Biochemist: The target is threonylcarbamoyl-AMP synthase from Pseudomonadota: MSTAESREGAQPGLHAYLRRGGVIAYPTESCYGLGCDPRNAAALRRLIRLKGRDAGKGMLLIADRYRRLQPFVGALSPTGRARMRRSWPGPVTWVVPASRRCPPELTGGRTTVAVRVTAHRPAAALCRSLGTALVSTSANKSGHTPAKTAAQCRRMFGARVRVVDGRIGTRRRPSTLIDLATGKILRA

The starting minibinder is: MKKKELLKELKKLLKEYKKTEKELKKYDHYGKVKDKKDDEEYDRLKKKDNKLWDKIEEIYEELEKAQ

Computed backbone of the complex, before any changes:
């Protein structure tokens, strides 16, 4: 059955795979997500190619704690940071100023990046065990229903994606998306 | 550490964070940067910004325990 200790603990092959630019499928709250190491530009481009043309509009970053997101986030006011802190861990994704070091593949041509400290335990555990934030986008090709099982991911993407087995959460829709600067809800 | 001391330290750190954030904004323009001196100053300020927030977070956590 489950190898929970293997999935939550360090997976040496997985670290190396991600560092070399590999793309993974992993469980999130509503579906499987595609992810990669956000510091690896070739990985970001590979993920965009897997998703088709819509992936170029920018992608989310998720983490188990804010420290892993810090390299991608620009200067924030104390008030803005406190608002983010109060919403996390949770289903809220904040659109924030991108740091000077944020890859353009993550911003999609904007000056902002979308970030979340996830409350979904399997995703958070994966980030913790890997020691990094992960890119997050739904595990589908453009216009298709996202995968909800590991088997669906394998059928859809084949050998191009390494699947991290696990349970998706019970949330029926994507995270709430809020612009930090304006407070506007971009997606409920 | 007593609640009063935590609140005093929090106020001090938030002041430093706000100053650091304002300075960081001068160098934190998203886009291309060609000046090595600007890159070094950005990295220094970003590291300071991150450390200040980590300390602030620790104090928030201590205050939550005291309730």
């Amino acid at each position: 059955m489950s190898t929970a200790e293997s999935r939550e603990g360090a997976q040496p092959g997985l670290h190396a795979y991600l560092r070399r630019g590999g793309v993974i499928a992993y469980p999130t709250e509503s579906c499987y997500g595609l992810g990669c190491d956000p510091r690896n530009a070739a990985a970001l481009r590979r993920l965009i190619r897997l998703k088709g043309r819509d992936a170029g509009k920018g992608m989310l970053l998720i983490a188990d704690r804010y420290r892993r997101l810090q390299p991608f986030v620009g200067a924030l006011s104390p008030t803005g940071r406190a608002r983010m802190r109060r919403s996390w861990p949770g289903p809220v994704t904040w659109v924030v100023p991108a740091s000077r070091r944020c890859p353009p593949e993550l911003t999609g041509g904007r000056t902002t990046v979308a970030v979340r400290v996830t409350a979904h335990r399997p995703a958070a555990a994966l980030c913790r065990s890997l020691g990094t934030a992960l890119v997050s986008t739904s595990a589908n090709k453009s216009g298709h229903t996202p995968a909800k099982t590991a088997a669906q991911c394998r059928r859809m993407f084949g050998a191009r994606v390494r699947v991290v087995d696990g349970r998706i959460g019970t949330r029926r829709r994507p995270s709430t998306l809020i612009d930090l600067a304006t407070g506007k809800i971009l997606r409920a | 550490m007593k609640k009063k001391e935590l609140l005093k330290e929090l106020k001090k750190l938030l002041k430093e964070y706000k100053k650091t954030e304002k300075e960081l904004k001068k160098y934190d323009h998203y886009g291309k940067v060609k000046d090595k001196k600007d890159d070094e100053e950005y990295d220094r300020l970003k590291k300071k910004d991150n450390k200040l927030w980590d300390k602030i977070e620790e104090i928030y956590e201590e205050l939550e325990k005291a309730q």

Structural biologist: Every structure and effect on binding here is predicted by computation, not measured.

Biochemist: Does the binder mutant L24W/H29D match, exceed or fall short of the starting design?

Structural biologist: Its predicted binding falls far short. Binder L24 rests against target A75, and H29 grazes target R100; the mutant has no reliable placement. Tryptophan may be too bulky, but either mutation could be responsible.

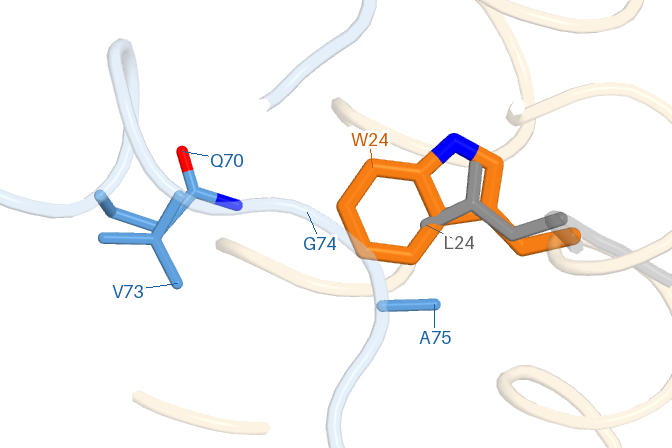
L24W beside target V73, G74 and A75, with the old side chain gray, the new orange and the target blue. The close-ups each come from a single predicted structure, whose polar contacts are dashed; the text follows the consensus of the predictions, so the two can differ.

Biochemist: Would V33F with N50E compromise the hold?

Structural biologist: Unlikely; the predicted hold is about the same. In the binder's loop, F33 meets target R100 more fully than valine, while E50 keeps asparagine's contact with target Q70. The starting design remains the incumbent.

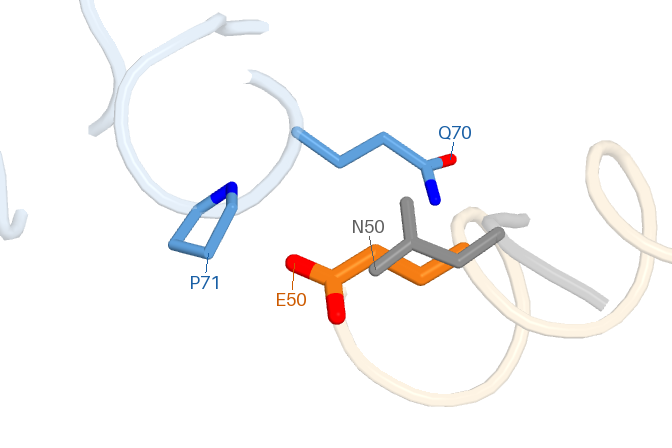
N50E beside target Q70 and P71.

Biochemist: Would H29E/W53D be preferred over the incumbent?

Structural biologist: No, the incumbent is predicted to bind far better. Its W53, on the second helix, lies against target R81, and the mutant cannot be placed with confidence. Losing an aromatic face against arginine may matter, though position 29 also turns acidic again.

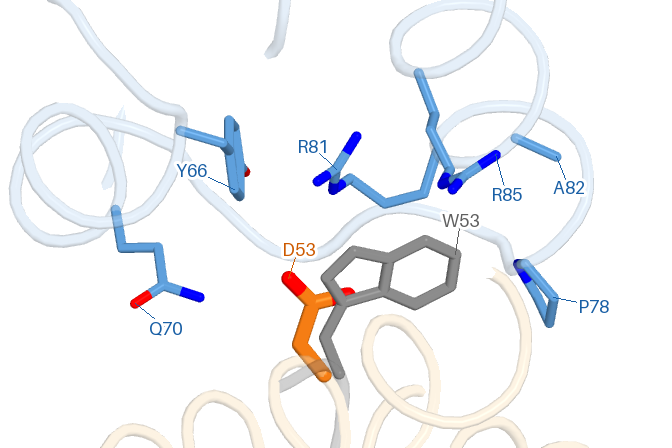
W53D overlaid on the incumbent's pose, near target Y66, R81 and R85.

Biochemist: How does D38Q/E57Q compare?

Structural biologist: It falls far short in predicted binding. Binder D38 only brushes target R100, but E57 forms a salt bridge with target R85. No dependable complex emerges, perhaps because removing two acids weakens attraction to this arginine-rich surface.

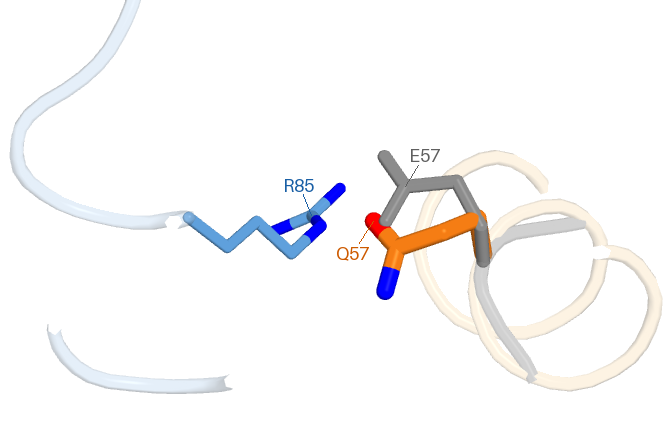
E57Q overlaid on the incumbent's pose, near target R85.

Biochemist: Would L14V with E57L loosen the hold?

Structural biologist: Yes, severely, by prediction. Binder L14 hardly reaches target P78, and leucine at 57 cannot pair with target R85. The lost charge is again a suspect, but there is no trustworthy pose to inspect.

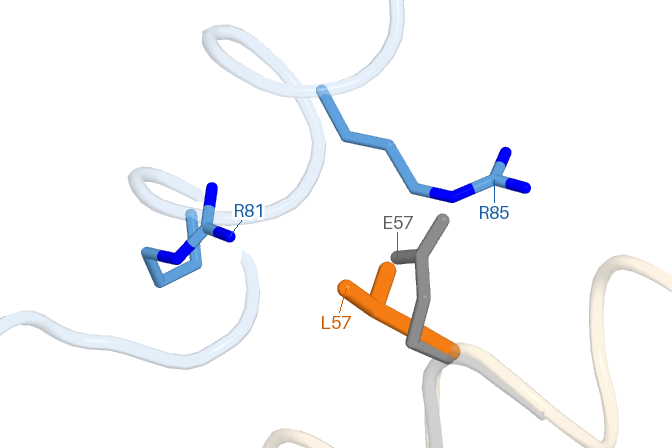
E57L overlaid on the incumbent's pose, near target R81 and R85.

Biochemist: Would V33W/D39Q engage the target better?

Structural biologist: No, the prediction strongly favors the incumbent. Binder D39 bridges target R100 and R101, and the mutant finds no convincing placement. Neutralizing that acid may hurt, as may crowding the loop with tryptophan.

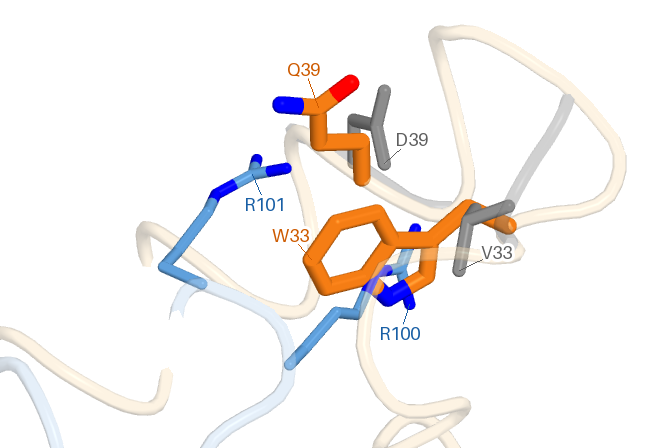
D39Q and V33W overlaid on the incumbent's pose, near target R100 and R101.

Biochemist: Does K34L/Y60E match, exceed or trail the incumbent?

Structural biologist: It exceeds it in predicted binding and becomes the incumbent. Binder K34 has no lasting contact, whereas L34 leans on target R100. Binder Y60 simply lies against target R85, while E60 adds salt bridges to target R81 and R85. The backbones of binder H29 and K32 now hydrogen-bond to target R100, although binder D28 and D39 lose their bonds to it. Removing a positive charge and adding a negative one could both suit these arginines.

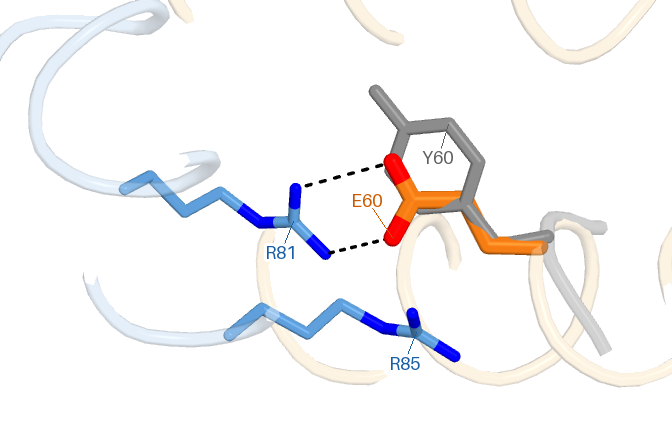
Y60E beside target R81 and R85.

Biochemist: Would K3R with E60M compromise that hold?

Structural biologist: Unlikely; the modelled hold is about level, so the incumbent stays. Binder position 3 makes no steady contact either way. M60 gives up the salt bridges but still lies along target R85. New bridges from binder E57 and E61 to target R85 and R65, respectively, may compensate.

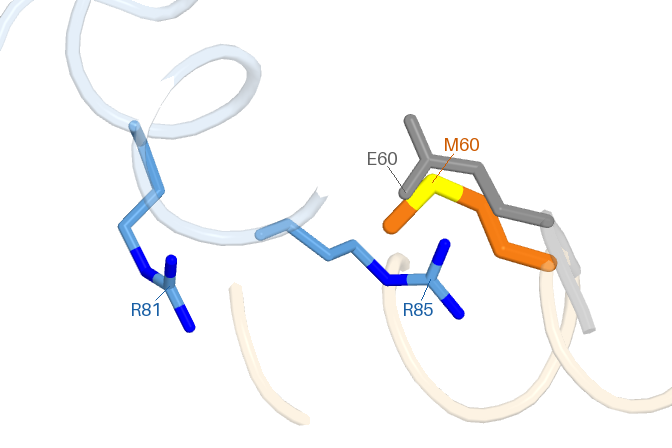
E60M beside target R81 and R85.

Biochemist: Would Y17R/Y30H be preferred?

Structural biologist: No, it is expected to bind far worse. On the binder's first helix, R17 keeps tyrosine's contacts with target L76 and P78 but loses target R81, possibly through repulsion. Binder H30 still reaches target A98 and T111 but lets go of S99, C102 and T107. Either loss could count.

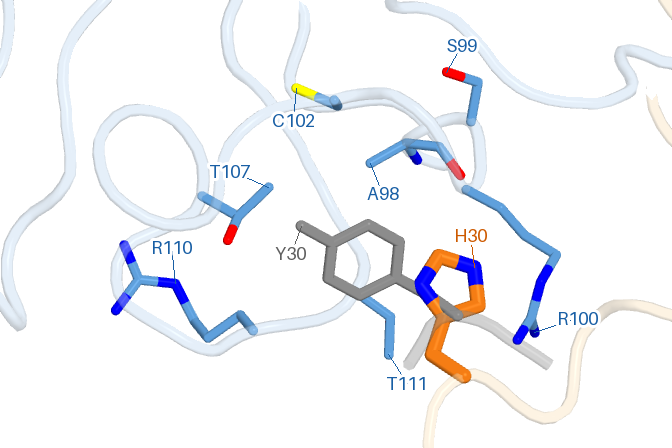
Y30H among target A98, S99, C102, T107 and T111.

Biochemist: Where does N50S/E60V stand against the incumbent?

Structural biologist: It falls short in predicted binding. Binder N50 hydrogen-bonds through its backbone to target Q70, which S50 merely skims. V60 loses both salt bridges and scarcely meets target R85. Both replacements may be too short.

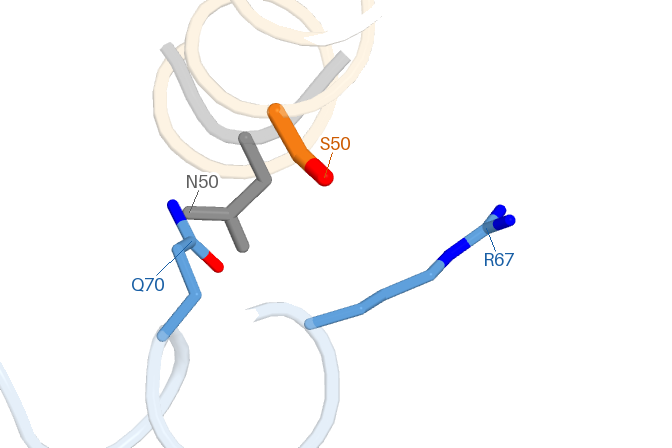
N50S beside target R67 and Q70.

Biochemist: Would D54Q with E60D weaken the hold?

Structural biologist: Yes, the predicted loss is large. Binder Q54 keeps a hydrogen bond to target Q70 but forfeits the salt bridge with target R67. The shorter D60 bridges target R81 but no longer R85. Charge and reach probably both matter, though their effects are not separated.

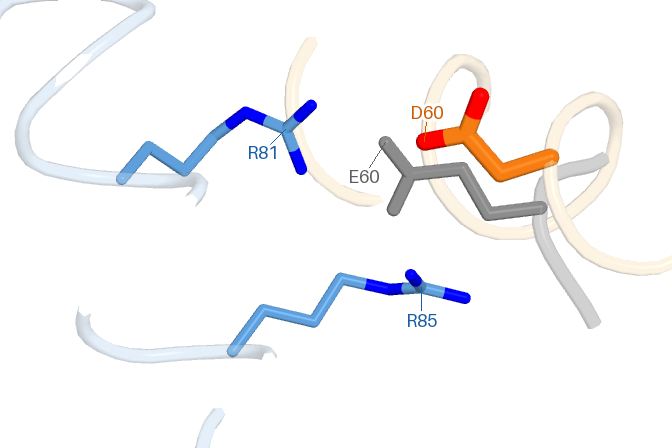
E60D beside target R81 and R85.

Biochemist: Would N50Q/D54E be preferred over the incumbent?

Structural biologist: Yes, it is predicted to bind better, and it takes over. Binder Q50 stays against target Q70 but trades the hydrogen bond there for one to the backbone of target R67. E54 keeps the R67 salt bridge while losing its own Q70 bond. The longer side chains may fit R67 better, though binder Y17 and Y30 also rearrange their contacts.

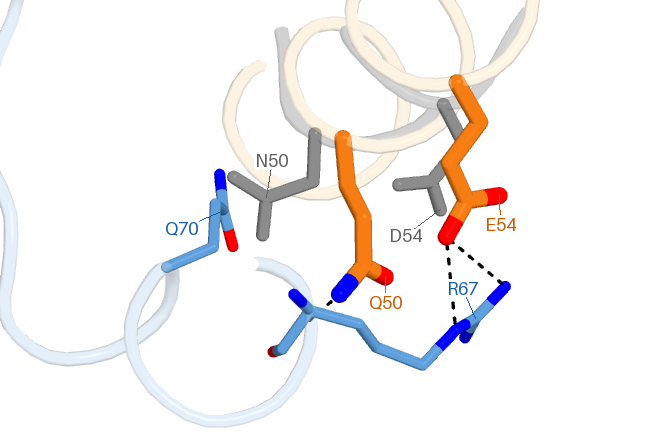
N50Q and D54E beside target R67 and Q70.

Biochemist: How does H29V/E54R compare with this incumbent?

Structural biologist: Its computed binding falls far short. Binder H29 bonds through its backbone to target R100, and E54 pairs with target R67; the mutant has no credible docking. Arginine facing arginine plausibly repels, and valine may also disturb the loop.

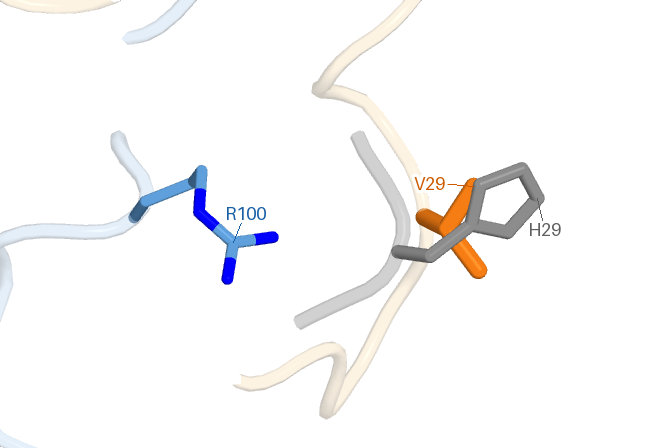
H29V overlaid on the incumbent's pose, near target R100.

Biochemist: Would V33N with K51N compromise the hold?

Structural biologist: Unlikely; the predicted hold hardly changes, and neither mutation is kept. Binder position 33 only grazes target R100 either way, and 51 has no steady partner. Binder Y30 slips off target R100 without evident cost.

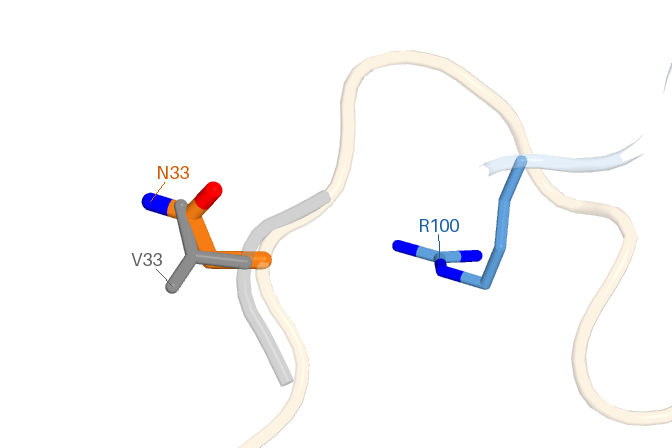
V33N beside target R100.

Biochemist: Would Y17F/Y30R be preferred?

Structural biologist: No; neither design is predicted to bind better, so the incumbent stays. Binder F17 keeps tyrosine's contacts with target L76, S77, P78 and R81, suggesting the hydroxyl is dispensable. Binder R30 stays against target R100, exchanging contacts with target A98 and T111 for hydrogen bonds to the backbones of S99 and C102.

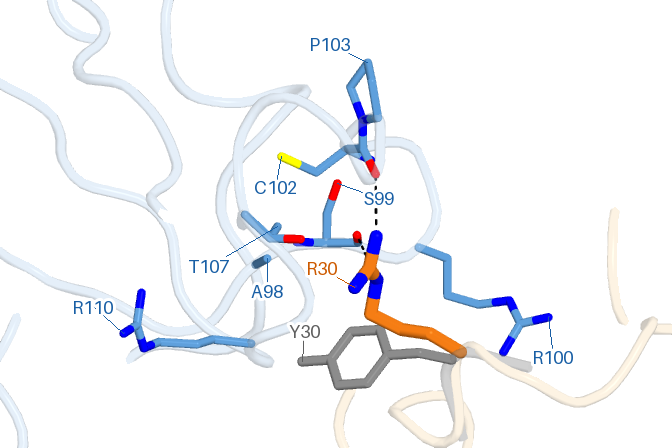
Y30R among target A98, S99, R100 and C102.

Biochemist: Does K32N/K51N retain, exceed or fall short of the incumbent's binding?

Structural biologist: It roughly retains it, by prediction, and is not adopted. Binder position 32 bonds to target R100 through its backbone, which asparagine also does, and 51 still has no stable contact.

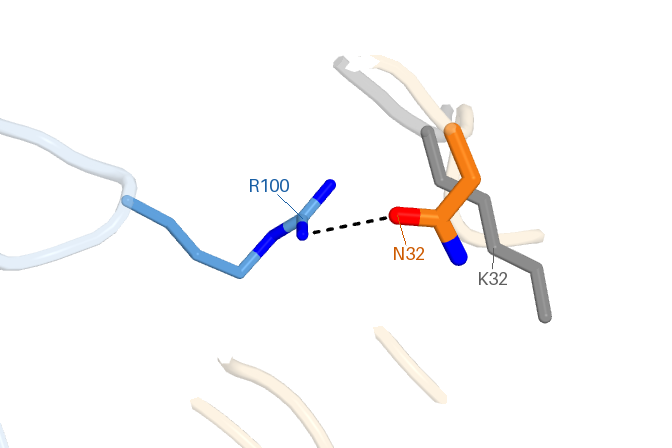
K32N beside target R100.

Biochemist: Which design is best overall?

Structural biologist: The one carrying K34L, N50Q, D54E and Y60E, predicted to bind far better than the start, with a confidently modelled interface: MKKKELLKELKKLLKEYKKTEKELKKYDHYGKVLDKKDDEEYDRLKKKDQKLWEKIEEIEEELEKAQ

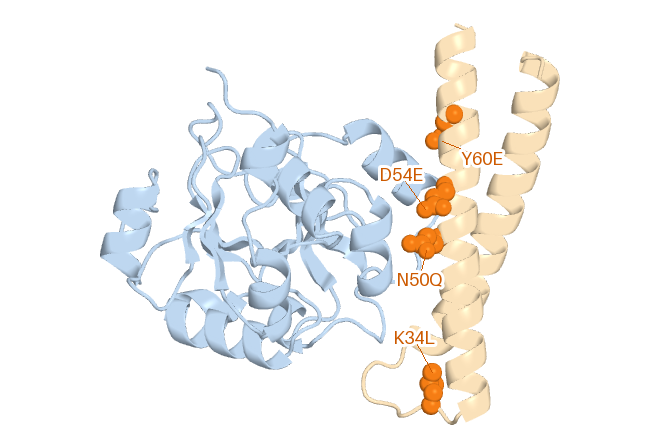
The final complex, with the target pale blue, the binder pale orange and the mutated side chains as orange spheres.

Biochemist: What does this target want from a binder?

Structural biologist: The predictions favor acids facing its arginines: binder D39 and D43 at target R101, E54 at target R67, E60 at target R81 and R85, and E64 at target R85. Glutamate at 54 does well together with glutamine at 50. Length seems useful at 60, where mutants carrying valine or aspartate lose ground and one carrying methionine holds level.

They also favor aromatic rings at binder 17 and 53, against target P78, R81 and Y66. The binder's loop holds target R100 through backbone hydrogen bonds, with L34 and Y30 alongside; arginine at 30 is tolerated in company with F17. Binder positions 3, 32 and 51 accept the substitutions tried.

The predictions argue against neutralizing binder D39, the acid at 54 or, in the starting design, E57, and against arginine at 17 or 54. Every mutant replacing binder H29 also fares badly. Because all the mutations come in pairs, these single-position preferences remain inferences.